# Nanobody edits against a DUF4314 domain-containing protein

The target was a DUF4314 domain-containing protein, with this sequence: MKQRIYIAYGSNMSKIQMARRCPDAVLAGTGRIRGYELLFKGSLTGCYATIEKKADAFVPVVFWRISSADERRLDAYEGFPRFYYKKEVEMETDDGTVCGLVYIMREDRRFGIPEDWYYQNMEQEYRKFGFDLSVLRAGLRHSRERMEGTRVRLIAMDDRQAPPRGTEGTVQFVDDAGTIHVQWDTGSSLGLVPGADEWEVIE

The starting nanobody, numbered sequentially along its chain, was: EVQLVESGGGLVQAGGSLRLFCAASGFSFSGDDMAWLRQAPGKRREWVALINPEGVPFYADSVKDRFTISRDNAKNTVSLQMNSLKPEDTAIYFCARRNRFIARLWGQGTQVTVSS

Structure prediction before any mutation:
């Protein structure tokens, strides 16, 4: 059976989740991908981890030996090729440079804030593998910063003081709680809560 | 037509227990994340618990070890067992379907009131 090295930087670092998603997978070790930064991006359905090229940055990773059947399961899980695409990258390990398959979100996806449960899951895996949490925190901070100035349109907000559906506004900042502060064109400053409110990027 | 319907809310004294149910109709949620969120008076909606398609649960720190989320894919239901309830658990509780590729779906909510 042909096996491949699969590199995980998100929820698939979890042994419990991988055991169910990819029954043939075997944990092979940890490493880091240099020249990439961790970011959070997505769509109306949610925001998830990705990596994009960045000089002098790195992303810590877990890697797995997977079967061809496991790769097909991962393709479905990642929404390949429309949401995530695949490529081979080099990673540094204690035993030298290893090439492996990585899924990367299409770069034209919008920046966003992951839901608390998703970020908690990544944080737990970072602690479990002894990874530097500053990389995870920087990824979130950079993603928050890059949302500033973005034009948005409200789709849904279940709040008595919500602006009307379709109201446009400009993202001012994202606070430490993950609330997206918007200056709505109507004058409201009511924030967007990821996971509860719905909006779209219009800029 | 797809919808989620919550039930099982009510008034309970502090220290008591309640079990909430959420039933899906018009779709199967076997491939979806299912979540409970809550909204207390004058506050924003907050996440409480989530159970993924693989059956792995996640909990907000405020409810960990007191609440248990579970799913029954054959009955198309998700439930939330709430033990050791506190007055600060008073809220409208919402069931939600989460999927990486499909728009979010919300229930109408069920009221839980915990008296001191």
């Amino acid at each position: 059976m042909k096996q491949r090295i699969y590199i995980a930087y998100g929820s698939n670092m979890s042994k419990i989740q991988m055991a169910r998603r990819c029954p043939d997978a075997v944990l092979a070790g940890t490493g880091r991908i240099r020249g990439y930064e961790l970011l959070f991006k997505g769509s109306l359905t949610g925001c998830y981890a990705t990596i994009e090229k960045k000089a002098d940055a790195f992303v810590p990773v877990v890697f797995w030996r997977i079967s061809s059947a496991d790769e097909r399961r991962l393709d479905a899980y990642e929404g390949f090729p429309r949401f995530y695409y695949k490529k081979e990258v080099e990673m540094e390990t204690d035993d030298g440079t290893v090439c492996g398959l990585v899924y990367i979100m299409r770069e034209d996806r919008r920046f966003g804030i992951p839901e608390d449960w998703y970020y908690q899951n990544m944080e737990q895996e970072y602690r479990k593998f002894g990874f530097d949490l500053s990389v995870l925190r920087a990824g979130l901070r950079h993603s928050r910063e890059r949302m500033e100035g973005t034009r948005v349109r409200l789709i849904a907000m279940d709040d008595r003081q919500a602006p009307p559906r379709g109201t446009e506004g400009t993202v001012q900042f994202v606070d430490d709680a993950g609330t997206i502060h918007v200056q709505w064109d109507t004058g409201s400053s009511l924030g967007l809560v990821p996971g509860a409110d719905e909006w779209e990027v219009i800029e | 037509e797809v919808q989620l319907v919550e039930s099982g809310g009510g008034l309970v004294q502090a220290g008591g227990s309640l079990r909430l149910f959420c039933a899906a109709s018009g779709f199967s949620f076997s491939g979806d994340d299912m979540a409970w969120l809550r909204q207390a008076p004058g506050k924003r909606r907050e996440w409480v618990a989530l159970i993924n398609p693989e059956g792995v649960p996640f909990y907000a720190d405020s409810v960990k070890d007191r609440f248990t989320i579970s799913r029954d894919n054959a009955k198309n239901t998700v439930s939330l067992q709430m033990n050791s309830l506190k007055p600060e658990d008073t809220a409208i509780y919402f069931c939600a379907r989460r999927n990486r590729f499909i728009a979010r779906l919300w229930g109408q909510g069920t009221q839980v009131t915990v008296s001191s």

Every structure described here, and every gain, loss or lack of change, is a computational estimate rather than a measurement.

## Round 1: G55E, R100N and A103F

Together, G55E, R100N and A103F were predicted to be very harmful relative to the starting design, the initial reference. No reliable complex emerged. In the reference, the binder's CDR3 residue R100 lay against target Y48 and Y77 and formed a salt bridge with E78, while G55 and A103 were peripheral. Asparagine lacks arginine's reach and charge, a plausible but unisolated cause.

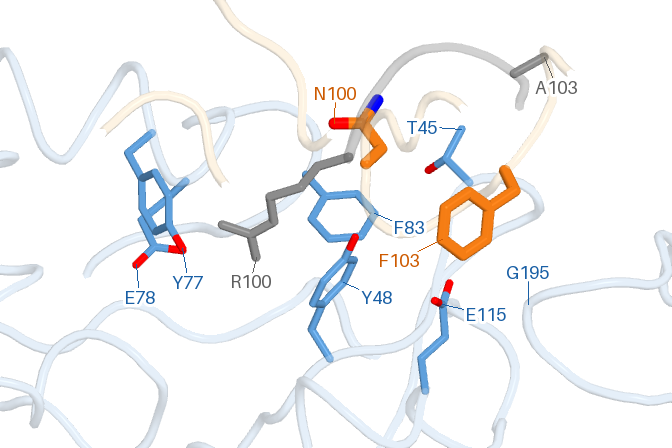
R100N and A103F laid onto the earlier pose near target T45, Y77 and E78, with old side chains gray, new ones orange and target residues blue. In every panel, a dashed line is a polar contact in that particular model; only those that persist from model to model count as bonds in the text.

## Round 2: R98E and F101L

With R98E and F101L in CDR3, the modelled interface deteriorated severely, leaving no trustworthy pose. Binder R98 had paired with target E115, and F101 had rested on target G79 and F83. Glutamate would put like charges together, and leucine would remove an aromatic face. Either could have mattered.

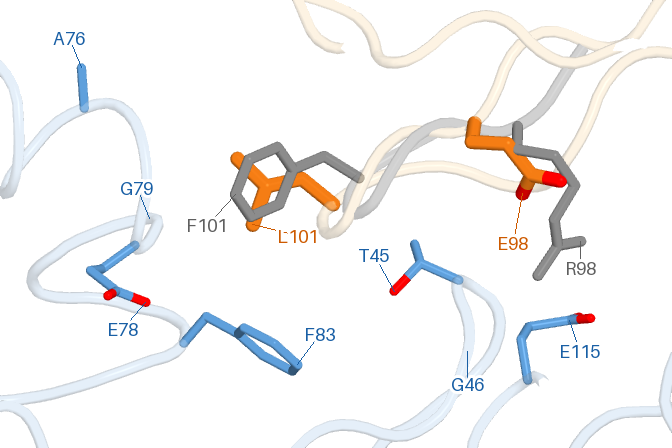
R98E and F101L with target G79, F83 and E115.

## Round 3: E54D

The CDR2 edit E54D was predicted to be harmful. Aspartate kept glutamate's backbone hydrogen bond and packing with target R20, as well as its salt bridge to R21. The contacts therefore did not explain the loss, though the shorter side chain may have met these arginines less comfortably.

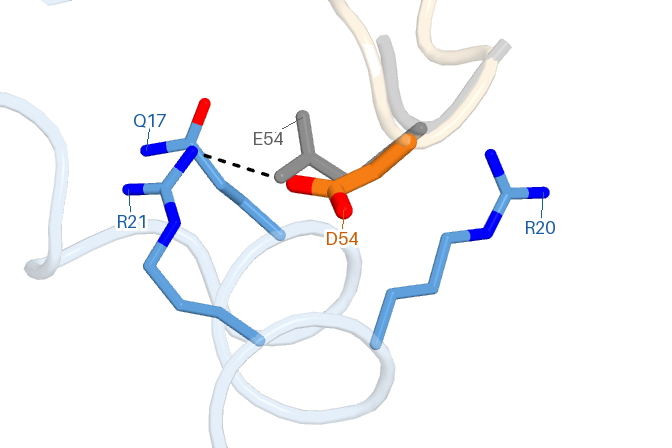
E54D with target Q17, R20 and R21.

## Round 4: R100Q

R100Q alone caused a large deterioration, and the binder could no longer be placed with confidence. Besides pairing with target E78 and lying against Y48 and Y77, the arginine had hydrogen-bonded to the Y77 backbone and, through its own backbone, to T45. Glutamine is polar but shorter and neutral, suggesting that this aromatic, acidic site needed a long cation.

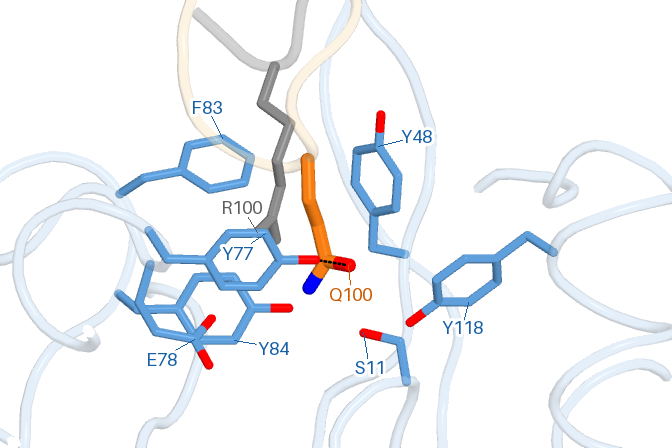
R100Q with target Y48, Y77 and E78.

## Round 5: A103R

A103R was predicted to be harmless, though of no benefit. The CDR3 alanine had grazed target T45, whereas arginine leaned on target I155 without finding a charged partner. The edit was not kept.

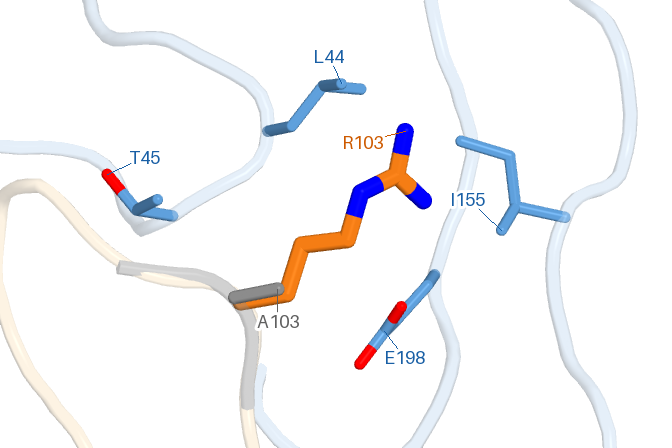
A103R with target T45, I155 and E198.

## Round 6: E54V, V56L and R100Y

The combination of E54V, V56L and R100Y proved very harmful in the model and gave no credible binding arrangement. It removed the charges facing target R21 and E78, and enlarged binder V56, which had only brushed target I16. Tyrosine might suit aromatic neighbours, but it cannot replace a salt bridge.

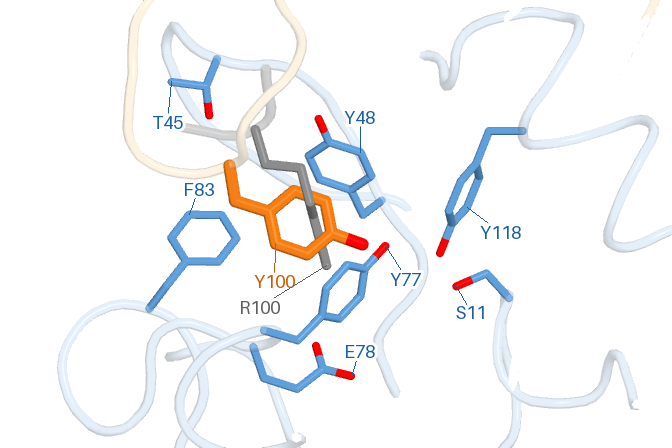
R100Y with target Y48, Y77 and E78.

## Round 7: G55D, F58E and Y59V

The modelled interface deteriorated when CDR2 received G55D, F58E and Y59V. D55 and V59 made backbone hydrogen bonds to target R20 and Q120 respectively, and binder V56 settled against R20. However, position 58 exchanged phenylalanine's packing on target W117 and N121 for a hydrogen bond to N121. The lost aromatic contact may have outweighed the polar gains.

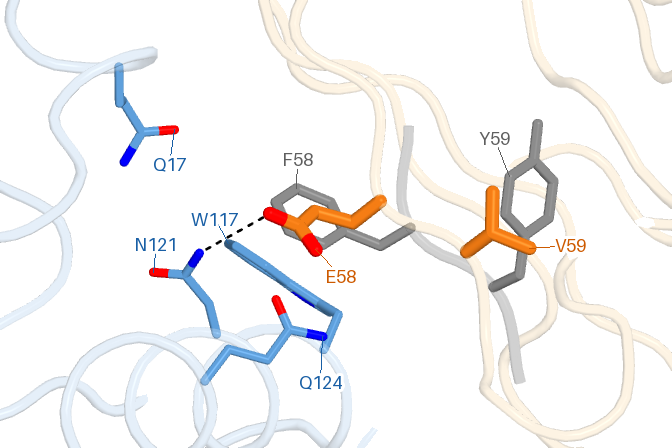
F58E and Y59V with target W117, N121 and Q124.

## Round 8: G55S, Y59R and N99F

G55S, Y59R and N99F were jointly predicted to be very harmful. The original residues had only skimmed target R20, Q120 and T45, respectively, yet the variant had no dependable pose. These slight contacts offered no explanation, although altered loop shape was a possibility.

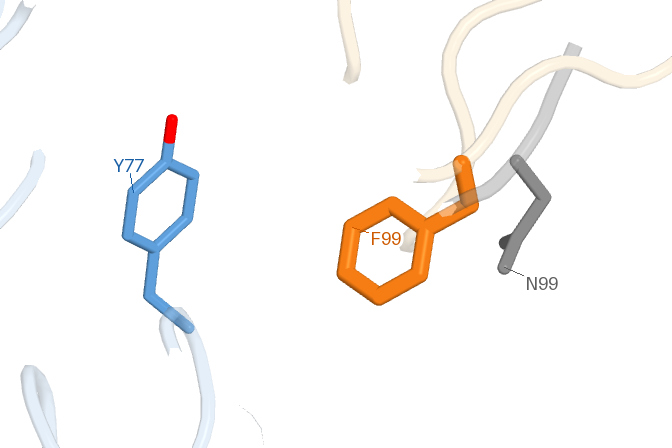
N99F with target Y77.

## Round 9: G55A, R98V and N99G

After G55A, R98V and N99G, the modelled interface deteriorated sharply and the binder's placement became uncertain. Valine could not maintain binder R98's salt bridge to target E115, and a neighbouring glycine may have loosened CDR3. The edits' effects could not be separated.

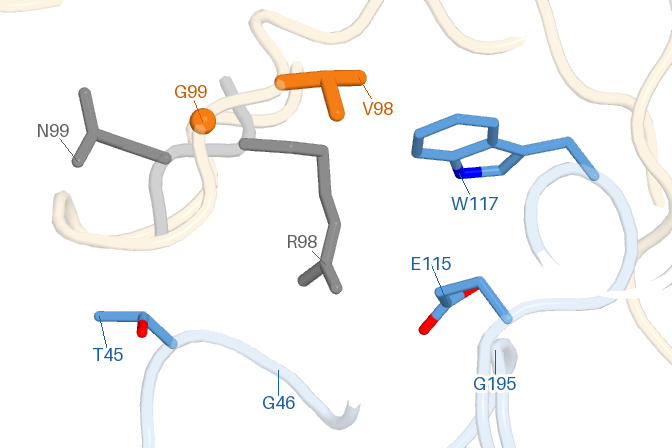
R98V and N99G with target T45, E115 and W117.

## Round 10: P53F

P53F was predicted to be helpful, and this variant became the reference. The CDR2 proline had made no consistent contact, whereas phenylalanine reached target Y77. Ring-against-ring packing may explain the gain, though removing proline could also have relaxed the loop.

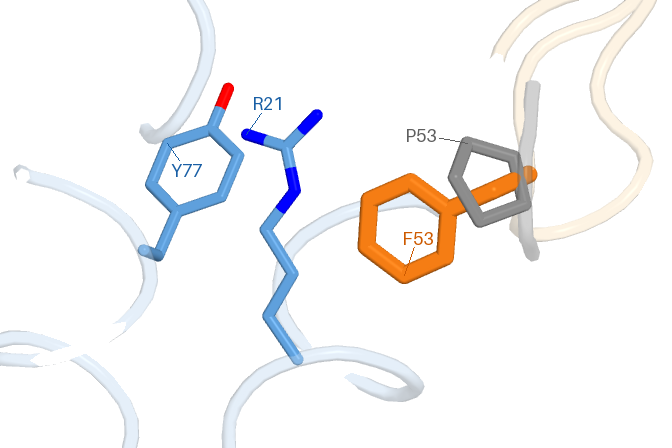
P53F with target R21 and Y77.

## Round 11: N52E, N99S and I102A

Adding N52E, N99S and I102A made the modelled interface much worse. Binder E52 retained asparagine's hydrogen bond to target Q17 and gained a salt bridge to R21, binder V56 met Q17, and positions 99 and 102 remained marginal. Elsewhere, binder W47, F53 and R104 lost contacts with target D116, Y77 and D197, respectively. The new ion pair apparently did not compensate for a wider disturbance.

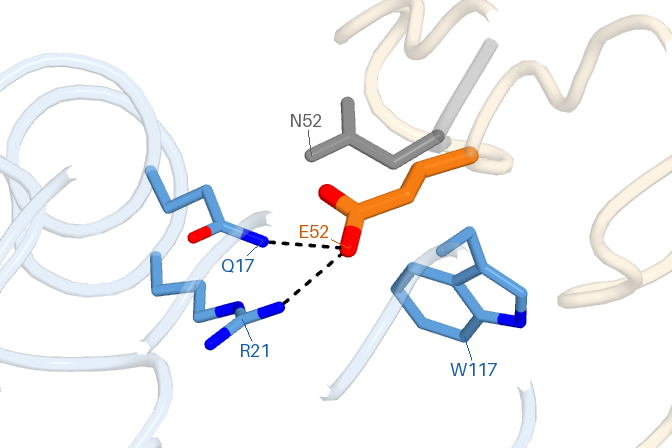
N52E with target Q17, R21 and W117.

## Round 12: S30R, I102R and A103R

The set S30R, I102R and A103R left the modelled interface about as good as before and was not retained. R30 in CDR1 found no lasting partner, and R102 and R103 merely grazed target T45, like their predecessors. Binder R104 lost its packing on target G195 and its hydrogen bond to the D197 backbone. Positive charge without a partner seemed to add little.

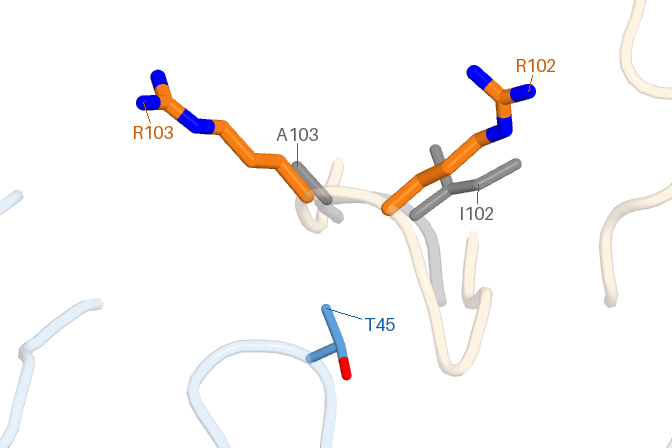
I102R and A103R with target T45.

## Round 13: E54Q, F58M and R98H

E54Q, F58M and R98H together were predicted to be severely harmful, with no convincing complex. Glutamine and mostly neutral histidine would weaken the electrostatic attraction to target R21 and E115, while methionine would remove the ring beside target W117. Any of these losses could have contributed.

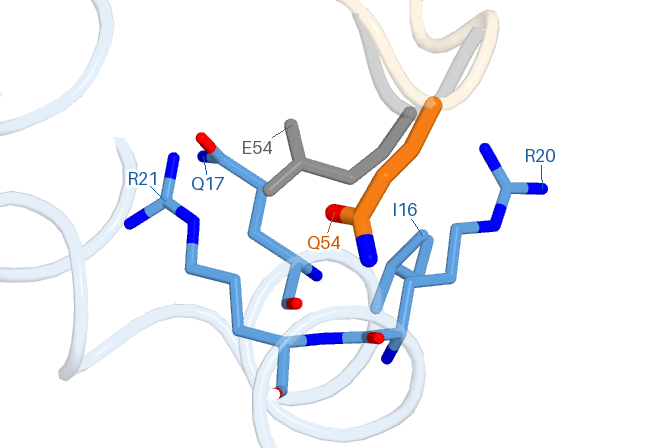
E54Q laid onto the earlier pose near target Q17, R20 and R21.

## Round 14: G55P, F58Q and R100G

A steep deterioration followed G55P, F58Q and R100G, and the model found no reliable fit. Glycine removed the entire side chain at binder position 100, whose partners now included target Y84. Glutamine gave up aromatic contact with target W117, and proline may have constrained CDR2.

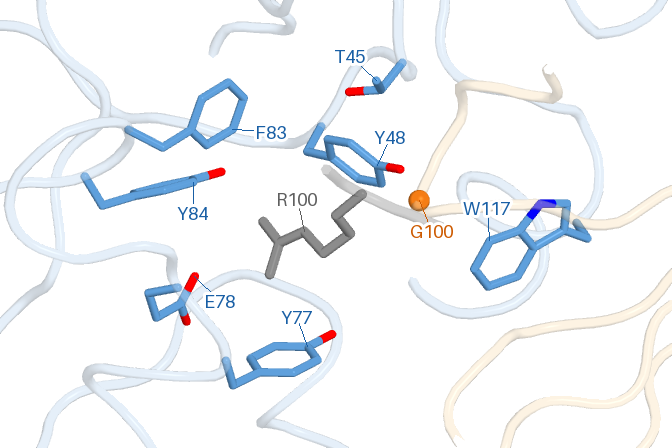
R100G laid onto the earlier pose near target Y48, Y77, E78 and Y84.

## Round 15: N99H and A103R

With N99H and A103R, the modelled interface improved, and both edits entered the reference. H99 stayed in only light contact with target T45, but R103 now formed a salt bridge with target E198. Binder R104 shifted its hydrogen bond from the backbone of target D197 to that of G195. A103R had brought no gain in rounds 5 and 12, where this bridge was absent, so any benefit probably depended on its context.

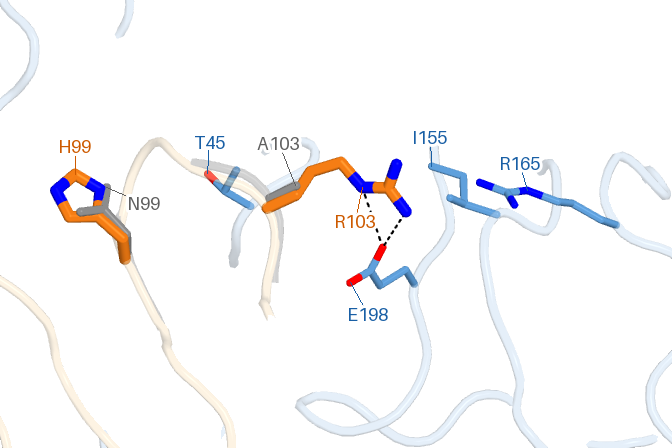
N99H and A103R with target T45, R165 and E198.

## Round 16: R98I and F101R

R98I and F101R were predicted to be strongly harmful as a pair. Binder I98 kept contact with target W117 but lost arginine's salt bridge to E115 and hydrogen bonds to Y48 and the T45 backbone. R101 only skimmed the target, giving up phenylalanine's packing on G79 and F83, and binder W106 lost contact with target A196. Each side chain appeared to have the opposite character to the one its site favored.

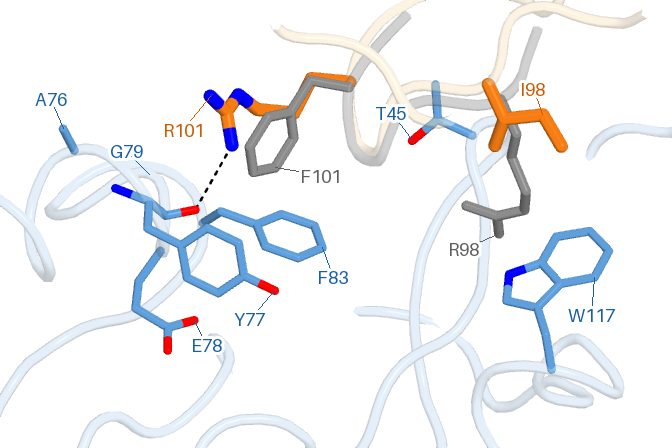
R98I and F101R with target T45, G79, F83 and W117.

## Round 17: N52T, G55D and I102V

The modelled interface improved with N52T, G55D and I102V, and all were carried forward. Binder T52 gave up asparagine's hydrogen bond to target Q17 and only brushed Q17 and W117. D55 had no persistent partner, and V102 remained marginal beside target T45. These contacts did not account for the gain, and no edit could be credited individually.

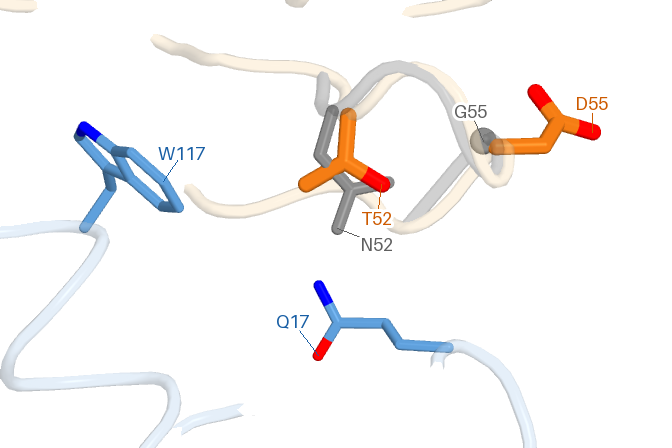
N52T and G55D with target Q17 and W117.

## The resulting design

The best design carried N52T, P53F, G55D, N99H, I102V and A103R. Its interface was modelled with confidence and predicted to be far better than that of the starting design.

Final sequence: EVQLVESGGGLVQAGGSLRLFCAASGFSFSGDDMAWLRQAPGKRREWVALITFEDVPFYADSVKDRFTISRDNAKNTVSLQMNSLKPEDTAIYFCARRHRFVRRLWGQGTQVTVSS

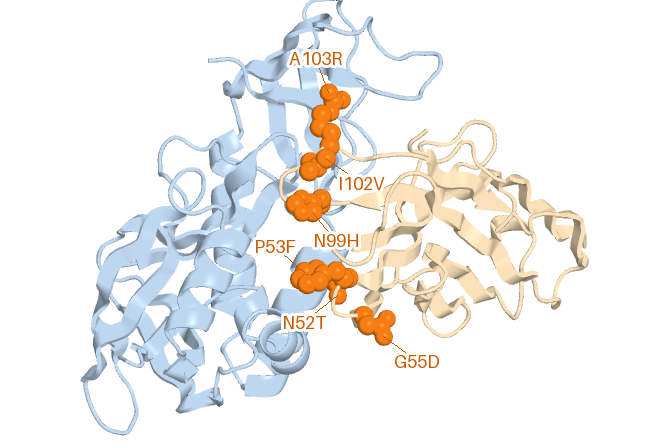
The final complex, with the target pale blue, the binder pale orange and side chains that differ from the start as orange spheres.

## What the predictions favor

The predictions favored matched charges supported by aromatic packing. The clearest requirement was binder R100, a long cation among target Y48, Y77 and E78. At binder position 54, facing target R20 and R21, glutamate was preferred to aspartate. Combined edits also suggested keeping binder R98 opposite target E115, F58 against W117, and F101 against G79 and F83.

The unedited parts of the interface followed the same pattern. Binder R44 paired with target D159 and D197, R45 with D158, and R104 with E115, while binder W47 and L50 lay against target W117.

Gains came from the margins. Phenylalanine was favored at binder position 53, although its contact with target Y77 was not evident in the final model. Binder R103 accompanied an improvement when it reached target E198, though it ended up near the like-charged target R165. The predictions argued against neutralizing or reversing the central charges and against trading aromatic packing for polar contacts, and they gave no reward for extra charges that lacked a partner when these were arginines.